# Nanobody design against a DUF465 domain-containing protein

The target is a DUF465 domain-containing protein from Sphingomonadales.

Target sequence: MSEHGQDLHSLFPQATDRLHDLKLNDAHFRTLADRYHALLGEITPIEDGTAPASDERLEDLKKQRLALLDQIGTLIAAEPA

Starting nanobody, numbered sequentially along the chain: QVQLQESGGGLVQPGGSLRLSCAASGSGFRIVLMGWYRQVPGKERELVATINRSGTARFADSARGRFTISRGNAKNTVYLQMNNLKPEDTAVYYCWSLFVRDDPQSTWGQGTQVTVSS

Structure prediction before any mutation:
């Protein structure tokens, strides 16, 4: 899994049905997923060198990404209740 | 890079039990989710069970009630306890993990064969 594999479907293989269900039925998931993908859109240009940012800013963005992945991972792991 | 090492597979009679182990090696990473998938030749890998950082577990319907998943003391190890095994549980079982070192990545172990036959 390389830098191109950071979208949620790439990171959570074989969870396509669960991700689809969450996208349709869980507004909180949709908010988290949107924020996650927006963070990818910020981080990628900085890492590619096409957008300026300090090392501290990039580190902060990556910490936010980790926090979103933890929250998304919790929703993917939880049983529908 | 994080490496996953599975162990515990083998041959067992129907109704028997096996315990699979998976350890993630390395340092400077955080596990978001770990789990087990299985694959019968000619088919796609299918989920068996996952467990997140807080210990919340999810199971495929085929595993529910027969399998349990837990984390080891170091939190970089996961165990799959498989009870009341059936011939249809025969497959290669792969450990899988989503982790973050610098960037998020997922990885697979090498797989361990489980064979259930009389």

All structures and outcomes here are computed predictions, not measurements.

## Candidate 1: Q105V

The change Q105V, in the binder's CDR3 loop, is predicted to be roughly neutral. Gln105 only grazes the target's Leu11, and valine does the same. A more hydrophobic side chain probably gains little when it buries so little surface. The starting sequence remains the working design.

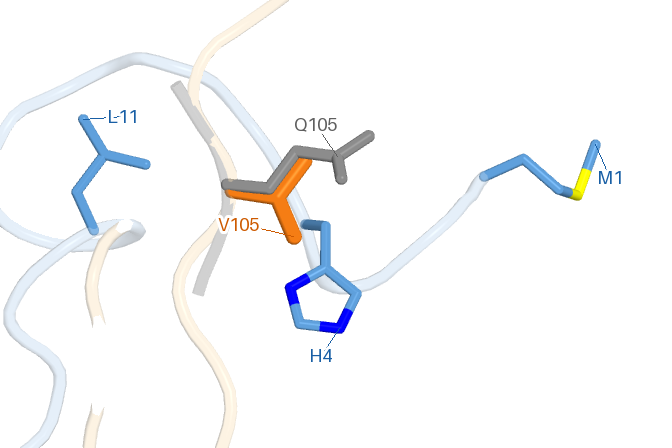
Q105V near target Met1, His4 and Leu11, with the old side chain gray, the new one orange and target residues blue. In every panel, a dashed line is a polar contact in that particular model; the text follows the consensus of the predictions, so the two can differ.

## Candidate 2: Q105R and S106R

The calculation disfavors the CDR3 pair Q105R and S106R. Originally, both positions brush the target's Leu11, and Ser106 also skims target Ser10 and Pro13. With two long, positive side chains here, the binder cannot be placed reliably, so there are no new contacts to interpret. Neither change is kept.

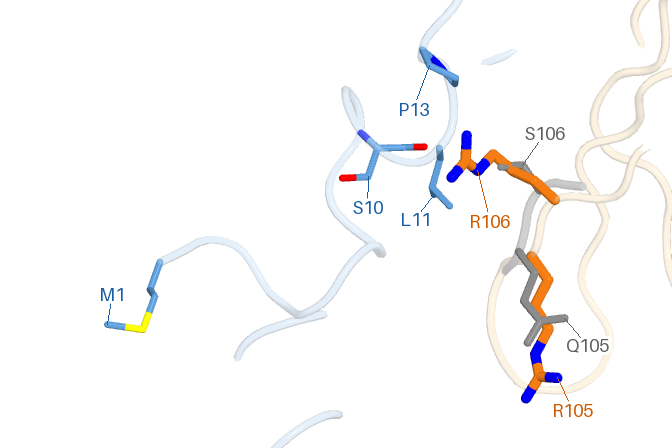
Q105R and S106R beside target Ser10, Leu11 and Pro13.

## Candidate 3: S106D

On its own, S106D is predicted to be deleterious and is dropped. Serine's light contact with target Ser10, Leu11 and Pro13 gives way to an uncertain binding geometry. One possible reason is that a carboxylate is costly to shield from water, and none of these neighbors offers a compensating charge.

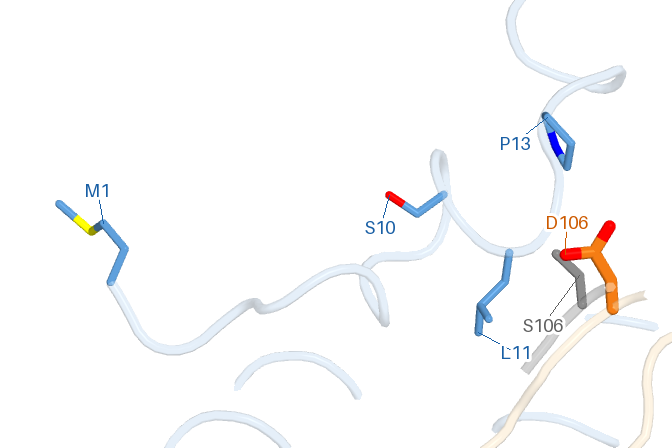
S106D with target Ser10, Leu11 and Pro13.

## Candidate 4: L98V

Shortening a CDR3 side chain with L98V makes little difference to the calculation. Valine rests against the target's Leu11 and Phe12, as leucine does, suggesting that this nonpolar patch accepts either size. The working design keeps Leu98.

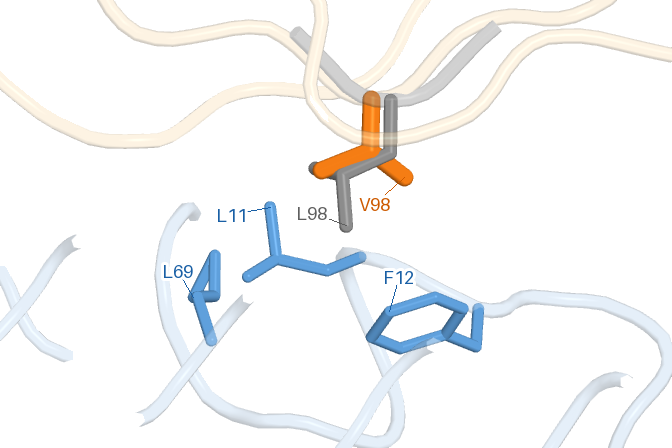
L98V among target Leu11, Phe12 and Leu69.

## Candidate 5: L33M and Q105S

Combining L33M in CDR1 with Q105S in CDR3 is predicted to be about neutral. Leu33 lies against target Phe12, whereas methionine meets target Gly73 instead. Ser105 stays as marginal as the glutamine, and the binder's Val100 loses its contact with target Leu66. Packing seems to be traded without net gain, and the pair is set aside.

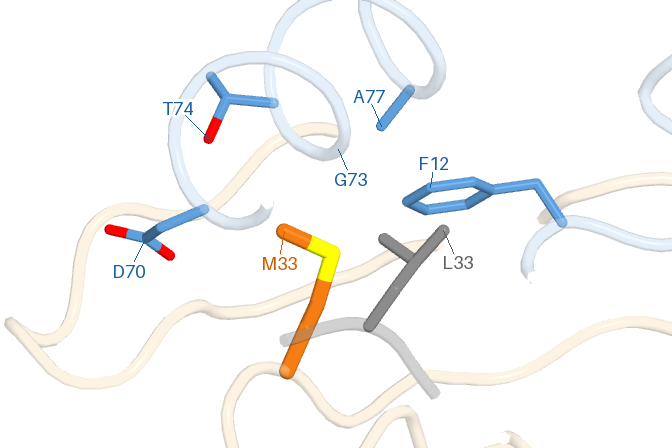
L33M with target Phe12, Gly73 and nearby helix residues.

## Candidate 6: R53H and T56S

The CDR2 changes R53H and T56S are favored by the calculation, and both enter the working design. Arg53 hardly reaches the target's Asp70, but the compact histidine ring settles against it. Ser56 just meets target Ala77, where threonine had no consistent partner.

Elsewhere, binder Arg30 gains a salt bridge to Asp70, and binder Arg58 gains a backbone-to-backbone hydrogen bond with Ala77. The loops may sit better along the target helix, though neither change can be credited alone.

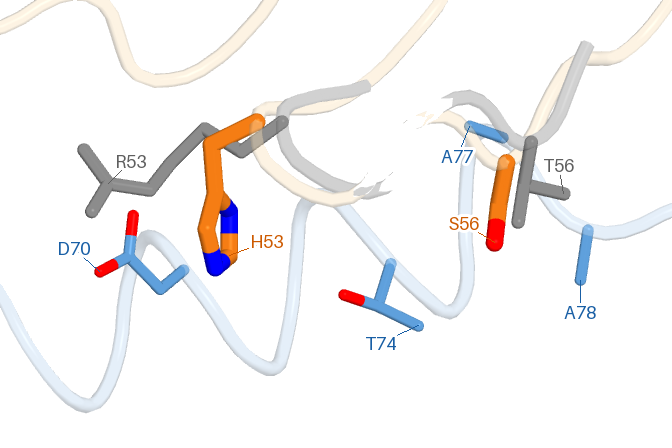
R53H and T56S alongside target Asp70, Thr74, Ala77 and Ala78.

## Candidate 7: R58I and D103V

R58I in CDR2 with D103V in CDR3 is predicted to be deleterious. In the working design, Arg58 lies against target Arg18, Ala77 and Ala78, while Asp103 touches target Gln6 and forms a salt bridge with target Arg65. Branched hydrocarbons offer neither arginine's reach nor aspartate's charge, which may explain why no dependable complex emerges. Both changes are discarded.

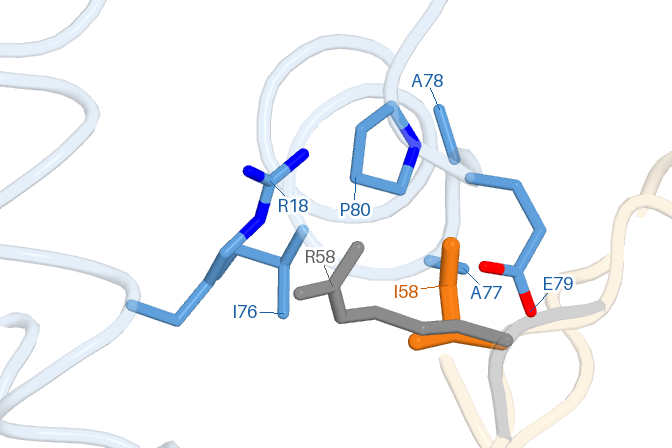
R58I laid onto the earlier design's pose, near target Arg18, Ala77 and Ala78.

## Candidate 8: H53R and R58K

The calculation disfavors H53R together with R58K. The restored Arg53 forms a salt bridge with target Asp70, but binder Arg30 loses its own, so one ion pair simply replaces another. Lys58 still touches target Ala77 and Ala78, yet lacks the backbone hydrogen bond to Ala77, and binder Phe59 loses its bond to target Glu79. Preserving the charge at position 58 may not be enough. His53 and Arg58 stay.

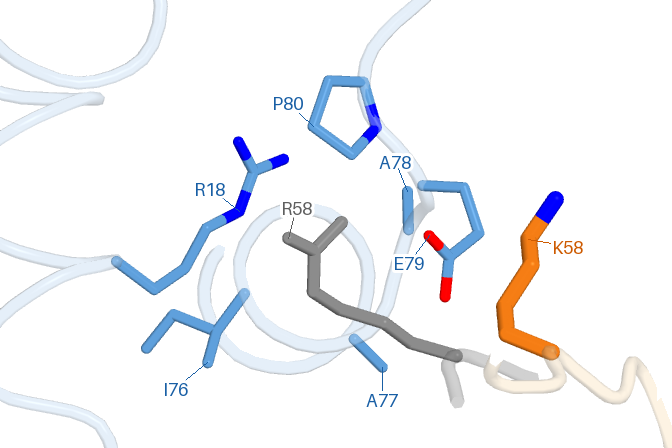
R58K with target Arg18 and the stretch from Ile76 to Pro80.

## Candidate 9: R30H and W96S

R30H in CDR1 and W96S in CDR3 are jointly predicted to be beneficial, and both are carried forward. His30 replaces the salt bridge to target Asp70 with a hydrogen bond, and packs against both that residue and target Leu66. A ring with polar nitrogens plausibly suits this boundary between acidic and nonpolar surface.

Ser96 gives up tryptophan's contacts with target Phe12 and Pro13 and hydrogen-bonds to target Gln14. The binder's Tyr37 and Trp108 also shift from Pro13 to Gln14, while its Ser106 bonds to the backbone of target Leu11. Which change drives the gain is unresolved.

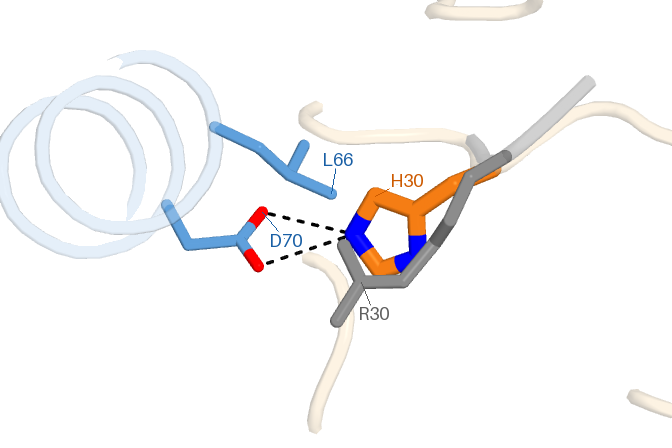
R30H next to target Leu66 and Asp70.

## Candidate 10: N52A

The single CDR2 change N52A is favored by the calculation and joins the working design. Asn52 hydrogen-bonds to target Thr74 and presses against it and Ala77, whereas alanine only skims the helix. The binder's Ser54 now takes over the bonding and packing at Thr74, and its Tyr37 bonds to the backbone of target Pro13 again. Trimming one side chain apparently lets a neighbor fit better.

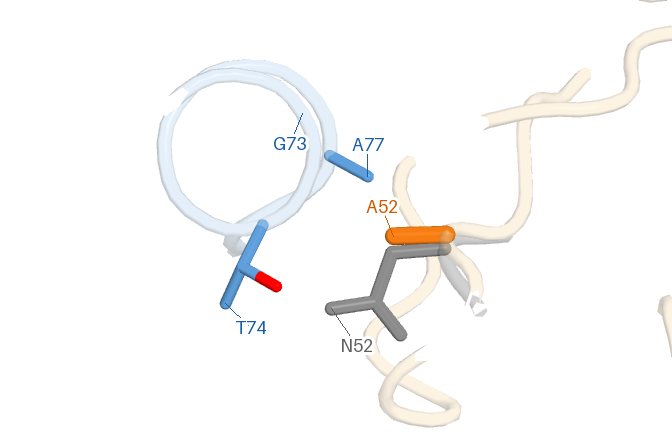
N52A facing target Gly73, Thr74 and Ala77.

## Candidate 11: D103N

Removing a CDR3 charge with D103N is predicted to be essentially neutral. Asp103 forms salt bridges with target Lys62 and Arg65 but sits near the target's negative Glu47. Asparagine hydrogen-bonds to Glu47 and Arg65 instead. Lost attraction and relieved repulsion may roughly cancel, and Asp103 is retained.

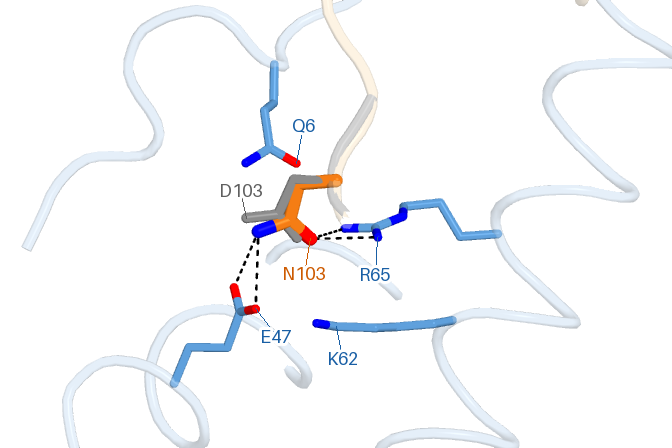
D103N among target Gln6, Glu47, Lys62 and Arg65.

## Candidate 12: R58N and V100I

R58N with V100I is strongly disfavored by the calculation. In CDR3, isoleucine keeps valine's contact with target Leu66 and adds Leu69. Asn58 preserves the hydrogen bonds to target Ala77 and Ala78 but no longer reaches target Arg18.

The binder's Ala57, Phe59 and Tyr37, however, lose hydrogen bonds to target Ala77, Glu79 and Pro13, respectively. This loosening may outweigh the added packing, and neither change is adopted.

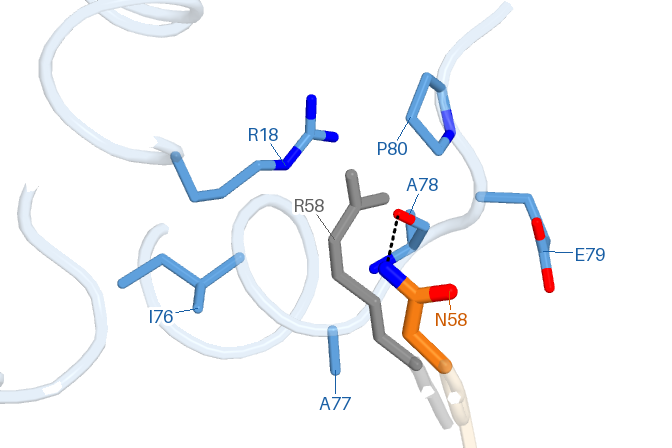
R58N near target Arg18, Ala77, Ala78 and Glu79.

## Candidate 13: R58N and Q105T

Pairing R58N with Q105T is predicted to be strongly deleterious, so the working design stands. The model finds no trustworthy arrangement of the two chains. Gln105 makes only glancing contact with target Leu11, while Arg58 engages target Arg18 and Ala77 through Glu79. Suspicion falls on R58N, shared with the previous candidate, although it is not tested alone.

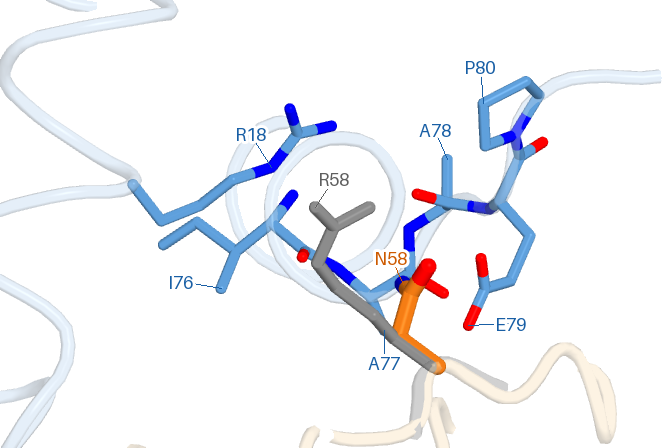
R58N superimposed on the earlier design's pose, with target Arg18 and Ile76 through Pro80.

## Candidate 14: L33M and S96W

The calculation favors L33M with S96W, and both pass into the working design. Met33 keeps leucine's contact with target Phe12 and extends to target Gly73 and Ile76. Ser96 has no stable partner by this stage, and restoring tryptophan recovers packing against target Phe12 and Pro13, although binder Ser106 loses its hydrogen bond.

A flexible chain and a broad ring probably cover this nonpolar surface more fully. L33M belongs to a neutral pair in candidate 5, so any benefit from it may depend on its surroundings.

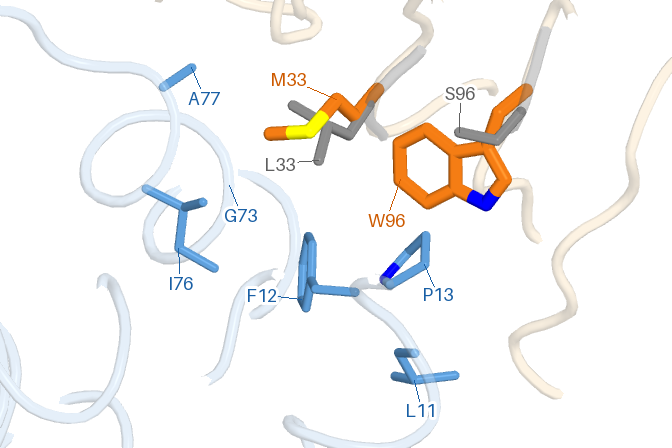
L33M and S96W with target Phe12, Pro13, Gly73 and Ile76.

## Candidate 15: W96I and V100I

Together, the CDR3 changes W96I and V100I are predicted to be deleterious. Ile96 touches target Pro13 and Gln14 but loses tryptophan's contact with Phe12, and Ile100 meets only target Leu66, as valine does. Binder Tyr37 also stops packing against Pro13, and binder Asp103 loses its salt bridge to target Lys62. The missing aromatic surface is a plausible cause, and the pair is dropped.

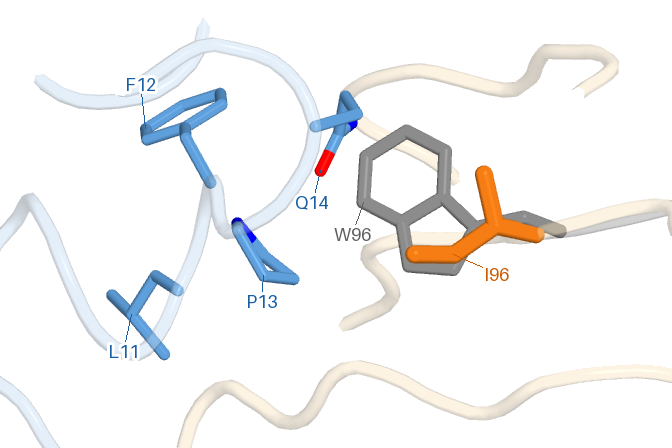
W96I beside target Leu11, Phe12, Pro13 and Gln14.

## Candidate 16: M33Y and R58H

M33Y with R58H is heavily disfavored by the calculation and is not kept. Tyr33 retains methionine's partners and adds target Ala77, but binder Trp96 loses target Phe12, perhaps crowded by the new ring. His58 hydrogen-bonds to target Glu79 while giving up arginine's contacts with target Arg18 and Ala78. Either loss could matter, though the contacts do not clearly explain so large a decline.

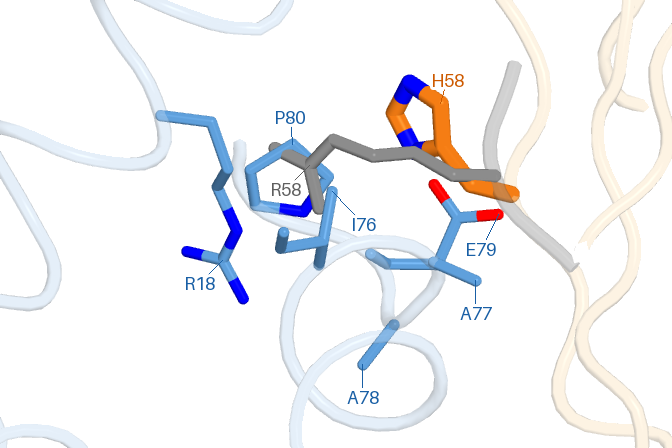
R58H with target Arg18, Ala77, Ala78 and Glu79.

## Candidate 17: H53S and R58S

Placing two serines in CDR2, H53S and R58S, is predicted to be deleterious. Ser53 exchanges ring packing for a hydrogen bond to target Asp70. Ser58 keeps its backbone bond to target Ala77 but loses target Arg18 and Ala78, and binder Ala57 no longer bonds to Ala77. Small side chains may support this loop less well. The working design is unchanged.

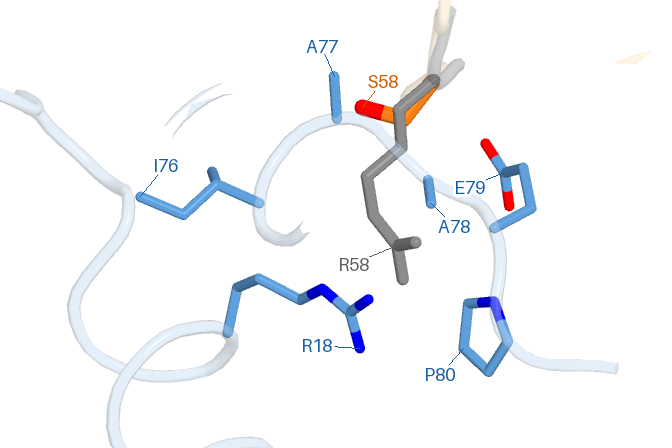
R58S near target Arg18 and Ile76 through Pro80.

## Candidate 18: A57P and D102S

The calculation disfavors A57P in CDR2 combined with D102S in CDR3. Proline has no amide hydrogen and restricts the chain, consistent with the loss of Ala57's backbone bond to target Ala77. Binder Arg58 also slips off target Glu79. Ser102 keeps the backbone bond to target Arg65 and removes a negative charge near target Glu47, but the salt bridge to target Lys62 becomes a hydrogen bond. Neither change is retained.

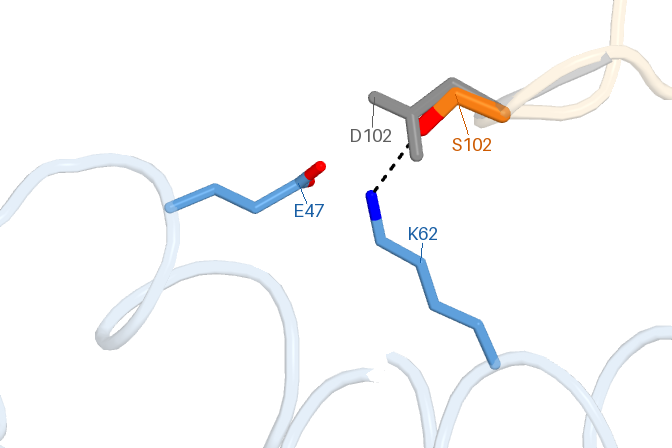
D102S with target Glu47 and Lys62.

## Candidate 19: V32T and S106D

V32T in CDR1 with S106D in CDR3 is predicted to be deleterious and is left out. Threonine preserves valine's packing against target Leu69 and adds a hydrogen bond to target Asp70. Asp106 finds no lasting partner, where serine brushes target Leu11. Since S106D is disfavored alone in candidate 3, it is the likelier cause, and the effect of V32T remains open.

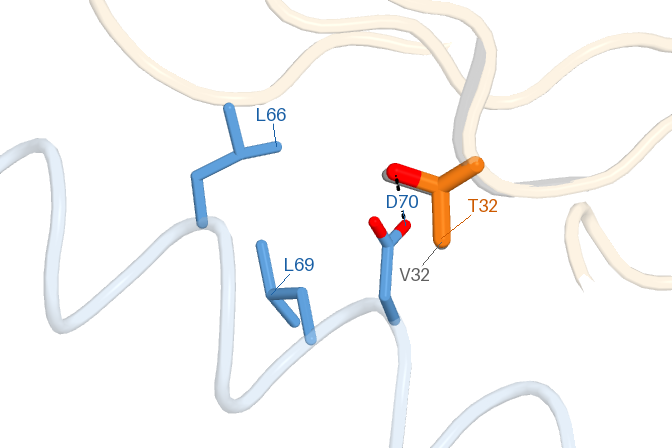
V32T beside target Leu66, Leu69 and Asp70.

## The final design

The best design overall is candidate 14, which the calculation strongly favors over the start and models with a confident interface. It carries R30H, L33M, N52A, R53H and T56S, with position 96 back at its original tryptophan.

Final sequence: QVQLQESGGGLVQPGGSLRLSCAASGSGFHIVMMGWYRQVPGKERELVATIAHSGSARFADSARGRFTISRGNAKNTVYLQMNNLKPEDTAVYYCWSLFVRDDPQSTWGQGTQVTVSS

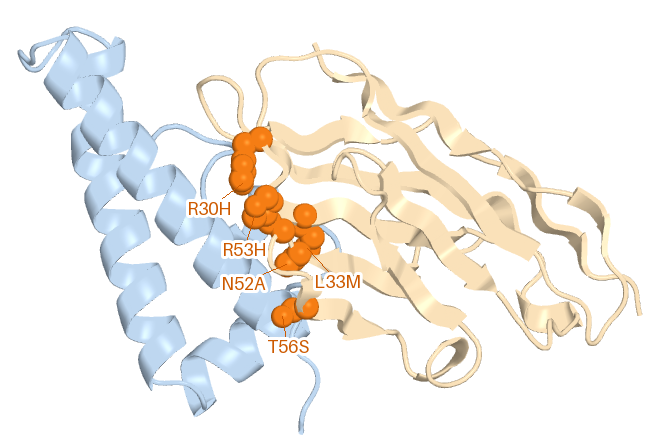
The whole final complex, with the target pale blue, the binder pale orange and side chains that differ from the start as orange spheres.

## What this target wants from a binder

The predictions favor nonpolar cover for the target's Leu11, Phe12 and Pro13, supplied by the binder's flexible Met33, aromatic Trp96 and leucine or valine at 98, with framework Tyr37 and Trp108 alongside. Binder Val32, Val100 and Pro104 extend that cover to target Leu66 and Leu69.

Around target Asp70 and Thr74, the favored binder combines histidines at 30 and 53 with a small residue at 52 and serines at 54 and 56. Its residues 57 to 59 use their backbones to hydrogen-bond to target Ala77 and Glu79, and its Arg64 pairs with Glu79. Binder Asp102 and Asp103 meet target Lys62 and Arg65, although asparagine serves about as well at 103.

The predictions argue against aspartate at binder position 106 and, less directly, against proline at 57, tyrosine at 33 and paired arginines at 105 and 106. They also favor keeping the binder's Arg58 despite its closeness to the target's positive Arg18: every candidate that replaces it is disfavored, though always in company with another change.